How does an antibody grip a surface where charged side chains, which are costly to strip of water, lie among greasy ones? That is the problem at this largely helical site on a DUF5615 domain-containing protein from Acidimicrobiaceae. The complexes here, and every effect on binding, come from computation rather than measurement.

Target: MKLLLDENLSRRMLGILEPYFPESSHVSFVGLEGAKDTEIWSFAGESNFVIVTRDSDFSELAALHGPPPKVIVLQISNCRWRDMASPIIKKHSNHSGPSTT

Starting antibody Fv: VH: EVQLQESGPSLVKPSQTLSLTCSVTGDSVTRNLWSWIRKFPGNKLEYMGYINFLARTAYHPSLKSRISITRDTSKNQYYLQLNSVTTEDTATYYCARGRGEYWGQGTSVTVSS VL: DIVLTQSPATLSVTPGDSVSLSCRASQSVEIALHWYQQKSHESPRLLIKYATNLNSGIPSRFSGSGSGTDFTLSINSVETEDFGMYFCQQIYTKISTFGGGTKLEIK

This is the structural model for those sequences.
Amino acid sequence: MKLLLDENLSRRMLGILEPYFPESSHVSFVGLEGAKDTEIWSFAGESNFVIVTRDSDFSELAALHGPPPKVIVLQISNCRWRDMASPIIKKHSNHSGPSTT
Amino acid sequence: EVQLQESGPSLVKPSQTLSLTCSVTGDSVTRNLWSWIRKFPGNKLEYMGYINFLARTAYHPSLKSRISITRDTSKNQYYLQLNSVTTEDTATYYCARGRGEYWGQGTSVTVSS
Amino acid sequence: DIVLTQSPATLSVTPGDSVSLSCRASQSVEIALHWYQQKSHESPRLLIKYATNLNSGIPSRFSGSGSGTDFTLSINSVETEDFGMYFCQQIYTKISTFGGGTKLEIK
């Protein structure tokens, strides 16, 4: 499983996440800085990424199009980027379910 | 097991266009970001630019007026064109997946009369 | 442009020595820094991703540290196969830049 972090997540999370999820990346590193959500969606589906996001913008795309890609929505507010990485690493943070994929 | 292989001329005359091909196996040029990087005599590396899966390109500012990176998805290849070359463009040219996660073996290009 | 300054330019060591190679960025690149080894007549080989993450297949004697502007590649107990050029690369901006390299050579 490889993760694609959206613009609202810190690039620094890759320092912690990438060893657990090899080949994970951030939209800024794959030439998608400033890209539309539909473009990020298409890239993630074609390239076998799971989208990781803090908000529901991708949930609407998942509801409309279905998986792939799968989406992990972080429902953690008011915390540091280090604290956001831990739930993802807890091994069974699979896909965020049909409604977000 | 991704493999990248550069091909093209080893000698180009000044003012001509340098054209190189990168052949990709084990991955698709439609899925990732694909780069051209060159190494000058004296071990100086320069990132020339990329093409991503949306066919968006970005180029080094000093090259922007004369560089073009394109792809052919049916051949699983991407290309470098560098117009109006001078002897200062003499280098080993590499294609690379991502910003440098995998490199081709490189092709030596000399620009000389 | 983000300038990466590598020091020293050349480092002469005996196998078994431990060494540190420096890469300093002209502005913060966060953790967006990679380290490469390039031996004569070979392509660059990725050693360290994102400042600290050892790439698959790279011996554990290699390690990376730092963030922001100051980065270090460490080689614990240099082996004869480690001699060659070492480069840092920032991927923080759309157009990457590389450091000028450090040559690791036998004393």

Numbering runs sequentially along each chain. Each mutant is built on and compared with the template, the best design so far.

## Heavy-chain 33 and 53

What happens with heavy-chain L33H and F53I together? Leu33 rests on the target's Val30, and Phe53 on its Leu32 and Phe43.

Result: Predicted binding is much weaker, and no reliable pose emerges. A more polar side chain and a lost aromatic ring could each spoil nonpolar packing, but their effects cannot be separated.

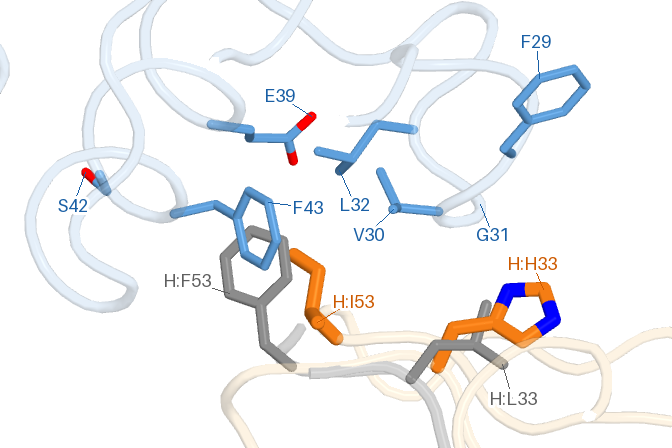
Heavy-chain L33H and F53I near target Val30, Leu32 and Phe43, with old side chains gray, new ones orange and target residues blue. Each close-up shows one of several predicted models, with close polar atoms joined by dashes; some don't hold up in repeat predictions, and the text doesn't count them.

## Lysine at light-chain 53

Light-chain Asn53 lies against the target's Pro19. What does N53K do?

Result: The edit is expected to hurt badly. The antibody cannot be placed with confidence, perhaps because a long, charged side chain fits poorly beside the proline.

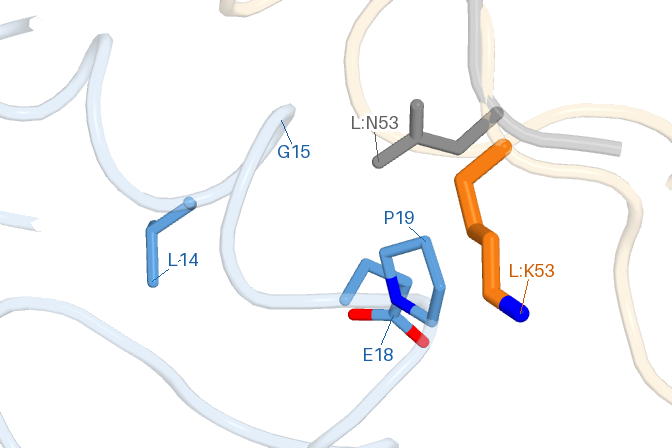
Light-chain N53K with target Gly15, Glu18 and Pro19.

## Tyrosine at light-chain 53

How does light-chain N53Y fare at the same contact with target Pro19?

Result: This mutant also comes out far behind in the prediction, with an uncertain pose. Lysine and tyrosine differ chemically but are both larger than asparagine, which suggests limited room.

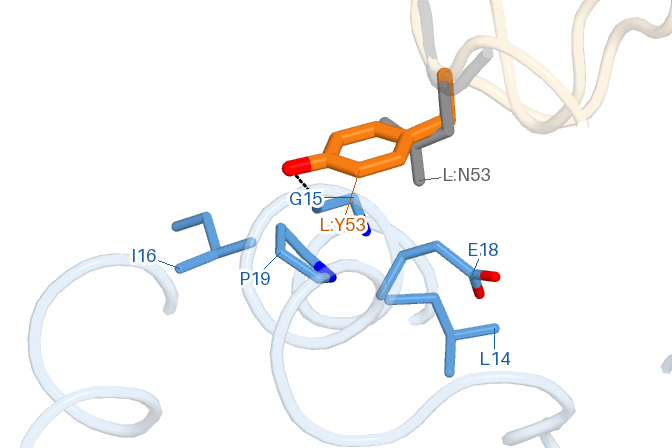
Light-chain N53Y with target Gly15, Glu18 and Pro19.

## Heavy-chain 99

Heavy-chain Arg99 only grazes the target's Ser28 and Phe29. What follows from R99Y?

Result: Predicted binding is about the same, so the template stays. Tyr99 packs against target Phe29, and light-chain Tyr92 settles against target Arg11. Extra contacts evidently need not bring a net gain.

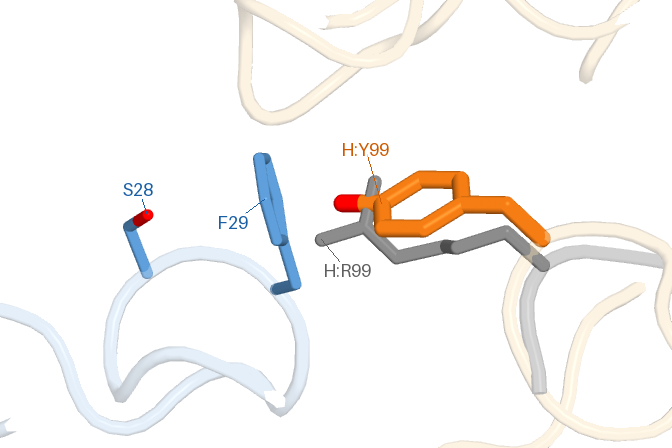
Heavy-chain R99Y with target Ser28 and Phe29.

## Heavy-chain 56

Heavy-chain Arg56 forms a salt bridge with the target's Glu39. What if R56E reverses its charge?

Result: The modelled interaction gets far weaker, leaving no dependable pose. The likely cause is that two repelling carboxylates replace an attractive pair.

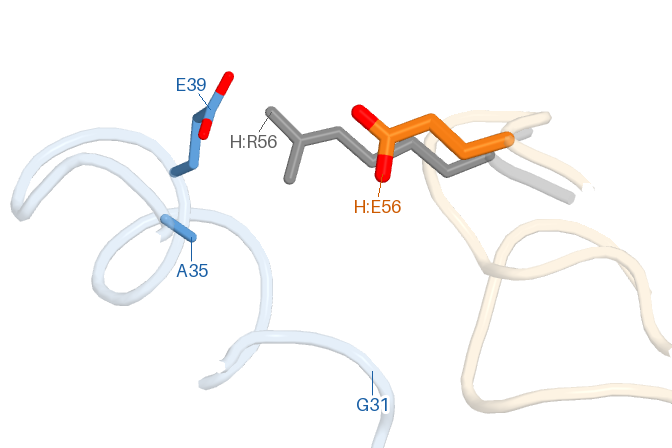
Heavy-chain R56E with target Gly31, Ala35 and Glu39.

## Leucine at light-chain 31

Light-chain Ile31 packs against the target's Arg11. What should we expect from its isomer, in I31L?

Result: The edit is predicted to weaken binding sharply, and the docking becomes uncertain. Isoleucine branches closer to the backbone than leucine, so shape may matter here as well as greasiness.

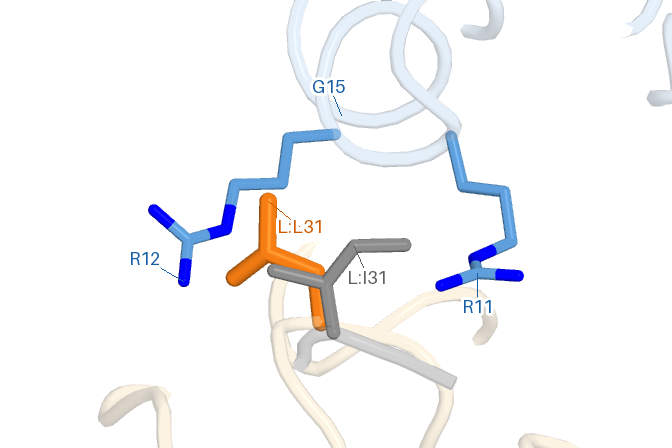
Light-chain I31L with target Arg11, Arg12 and Gly15.

## Light-chain 30 and 49

Light-chain Glu30 pairs with the target's Arg11, and the framework residue Lys49 with its Glu18. How do E30F and K49L change things?

Result: The mutant falls far behind in the prediction and has no trustworthy pose. Both salt bridges become impossible, probably leaving target charges unpartnered, though neither edit can be blamed individually.

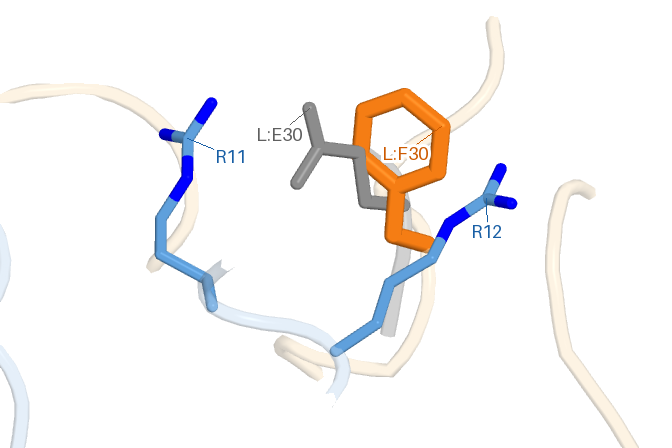
Light-chain E30F with target Arg11 and Arg12.

## Heavy-chain 31 and 56

Heavy-chain Arg31 hydrogen-bonds to the backbone of target Glu46, while Arg56 pairs with target Glu39. What do R31I and R56H do together?

Result: Predicted binding is weaker. Ile31 touches target Ser47, and His56 finds no lasting partner. Losing the salt bridge would fit the R56E outcome, but R31I may also contribute.

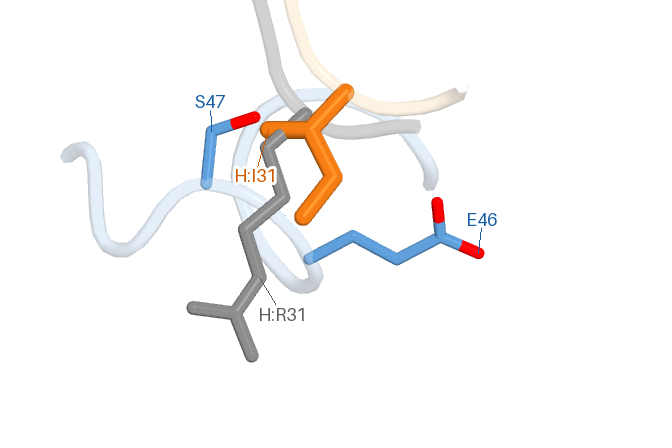
Heavy-chain R31I with target Glu46 and Ser47.

## Light-chain 49

What about light-chain K49S alone, at the salt bridge to target Glu18?

Result: It is expected to hurt greatly, and no convincing complex forms in the model. Serine is short and neutral, as leucine was neutral, so the lysine's positive charge probably matters.

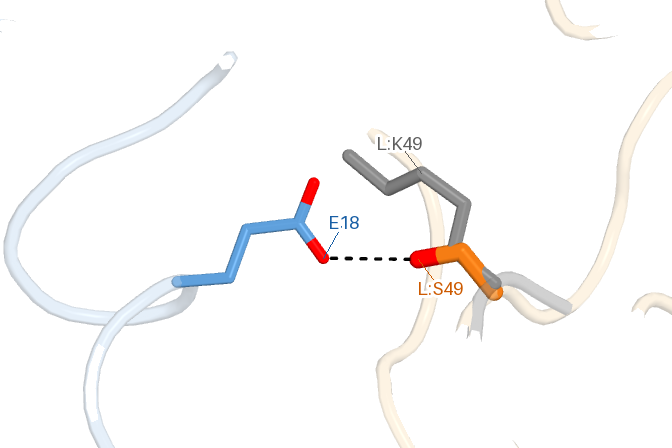
Light-chain K49S with target Glu18.

## Glutamine at light-chain 31

How does the polar edit I31Q fare where light-chain Ile31 leans on target Arg11?

Result: The modelled interaction gets weaker. Gln31 merely brushes the target's Arg12, Gly15 and Trp81. Heavy-chain Asn52 gains a hydrogen bond to the backbone of target Val30, and light-chain Tyr92 meets Arg11, without making up the loss. Like leucine, glutamine lacks isoleucine's early branch, which may be what fits here.

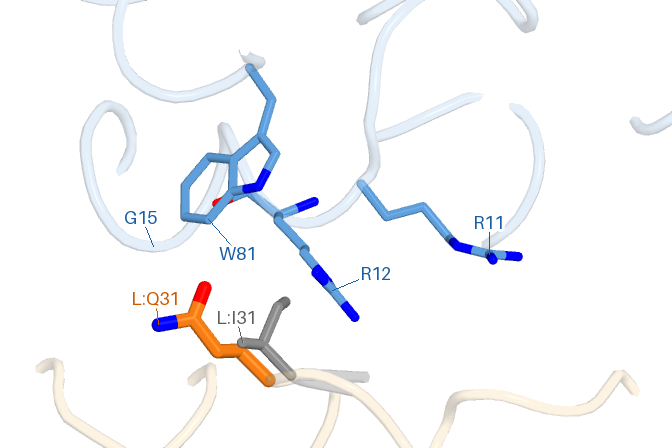
Light-chain I31Q with target Arg11, Arg12, Gly15 and Trp81.

## Heavy-chain 32 and light-chain 50

Heavy-chain Asn32 sits just within reach of target Phe43 and Ser47, and light-chain Tyr50 lies across target Leu14, Glu18 and Phe29. What comes of heavy-chain N32L with light-chain Y50S?

Result: Predicted binding is far weaker, and the pose is unresolved. Removing the broad tyrosine ring seems the likelier cause, although it is not tested alone.

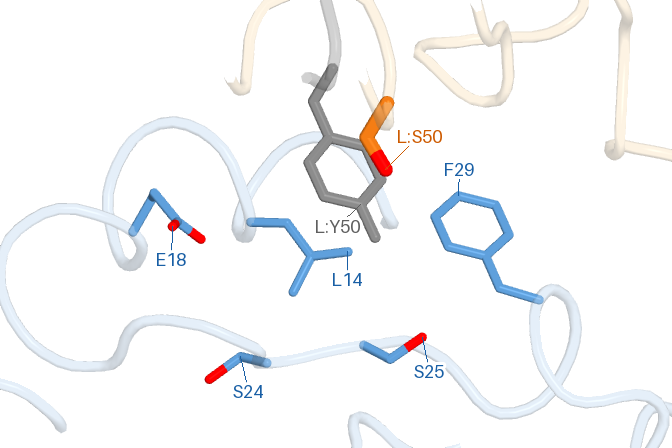
Light-chain Y50S with target Leu14, Glu18 and Phe29.

## Light-chain 91

Light-chain Ile91 packs against the target's Phe29. What does I91F do there?

Result: The edit is predicted to strengthen binding, and this mutant becomes the template. Phe91 keeps the contact, plausibly with a better fit between two aromatic rings. The heavy chain adjusts too: its Tyr50 reaches target Gly31, and its Phe53 trades target Leu32 for Ser42 and Glu46.

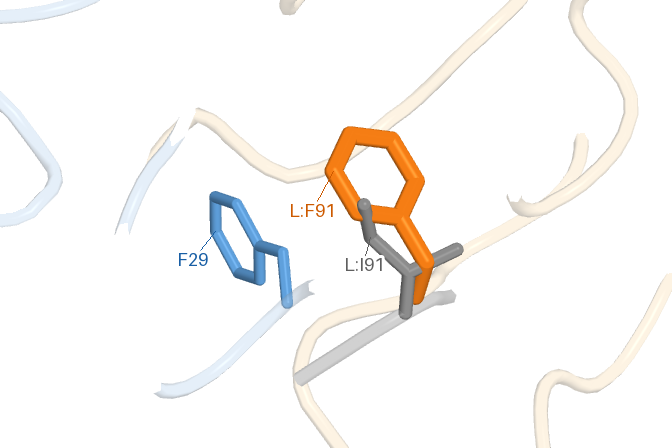
Light-chain I91F with target Phe29.

## Serine at heavy-chain 31

In this template, heavy-chain Arg31 hydrogen-bonds to the backbone of target Glu46 and packs against Glu46 and Ser47. What happens with R31S?

Result: The mutant comes out ahead in the prediction and is carried forward with I91F. Ser31 touches target Ser47 and hydrogen-bonds to it through the backbone. Meanwhile heavy-chain Tyr50 leaves target Gly31, heavy-chain Arg56 loses its salt bridge, and light-chain Tyr92 loses a hydrogen bond to target Arg11. The contacts do not explain the gain, though serine may cost less to immobilize than a flexible arginine.

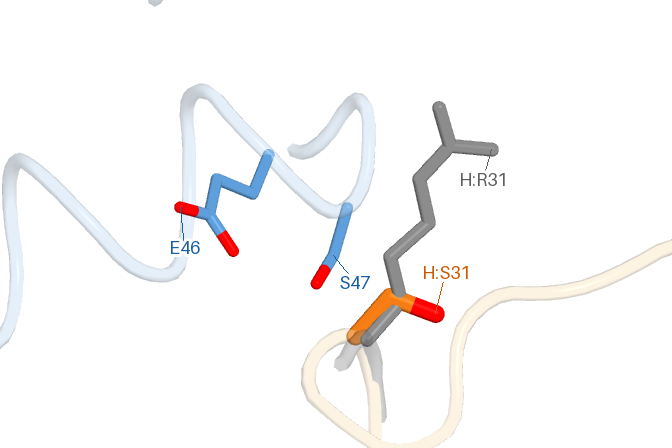
Heavy-chain R31S with target Glu46 and Ser47.

## Heavy-chain 58 and 99

Heavy-chain Ala58 makes no persistent target contact, and Arg99 now hydrogen-bonds to the backbone of target Phe29. How do A58V and R99P fare?

Result: The pair is expected to help, and both edits join the template. Val58 still has no steady partner, and Pro99 only skims Phe29. Heavy-chain Tyr50 and Asn52 gain packing on target Gly31, while heavy-chain Thr30 and Ser31 lose their hold on target Glu46 and Ser47. Proline may stiffen the loop, or valine may support its neighbours; neither is isolated.

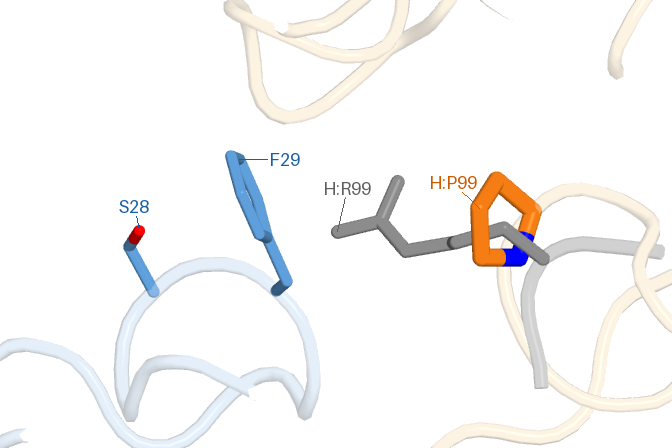
Heavy-chain R99P with target Ser28 and Phe29.

## Heavy-chain 33 and light-chain 50

Heavy-chain Leu33 covers target Val30, and light-chain Tyr50 spans target Leu14, Glu18 and Phe29. What about heavy-chain L33G with light-chain Y50K?

Result: The modelled interaction gets much weaker, with no credible pose, so the template stands. Lysine could in principle pair with Glu18, but the mutant gives up both a leucine and an aromatic ring, and either loss could be responsible.

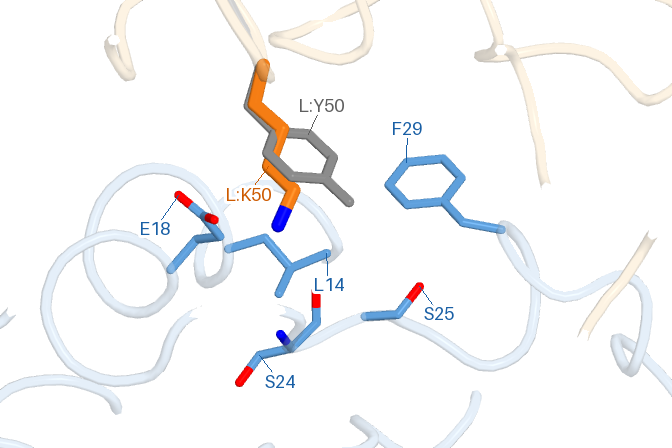
Light-chain Y50K, laid onto the template's pose, with target Leu14, Glu18 and Phe29.

## What the target wants

The best design carries light-chain I91F and heavy-chain R31S, A58V and R99P. Its predicted binding is far stronger than the start's, and its interface is modelled with confidence.

Final sequence: VH: EVQLQESGPSLVKPSQTLSLTCSVTGDSVTSNLWSWIRKFPGNKLEYMGYINFLARTVYHPSLKSRISITRDTSKNQYYLQLNSVTTEDTATYYCARGPGEYWGQGTSVTVSS VL: DIVLTQSPATLSVTPGDSVSLSCRASQSVEIALHWYQQKSHESPRLLIKYATNLNSGIPSRFSGSGSGTDFTLSINSVETEDFGMYFCQQFYTKISTFGGGTKLEIK

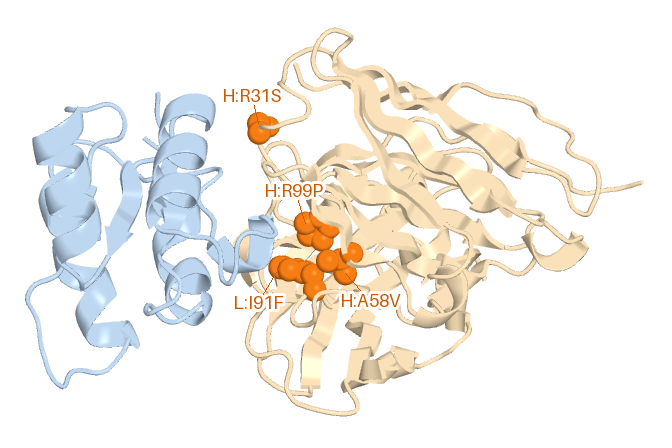
The final complex, with the target pale blue, the binder pale orange and side chains that differ from the start as orange spheres.

The predictions favor nonpolar cover for the target's greasy residues. Light-chain Phe91, Tyr50 and Ala32 gather on target Phe29, heavy-chain Leu33 on Val30, and heavy-chain Phe53 on Phe43. The support for Phe91 is direct, whereas Tyr50, Leu33 and Phe53 are only ever replaced in double mutants.

They also favor matched charges: light-chain Lys49 with target Glu18, heavy-chain Arg56 with Glu39 and, less directly tested, light-chain Glu30 with Arg11. The final model includes all of these, along with an untested pairing of heavy-chain Arg97 with target Glu23.

Elsewhere, the preference is for isoleucine at light-chain 31, against target Arg11 and Arg12, and compact asparagine at light-chain 53, which finally hydrogen-bonds to target Glu18 and the Gly15 backbone. Serine is preferred to arginine at heavy-chain 31, and heavy-chain Val58 and Pro99 are favored as a pair. The changes to avoid are removing or reversing the paired charges, enlarging light-chain 53, reshaping light-chain 31 and stripping away the nonpolar cover.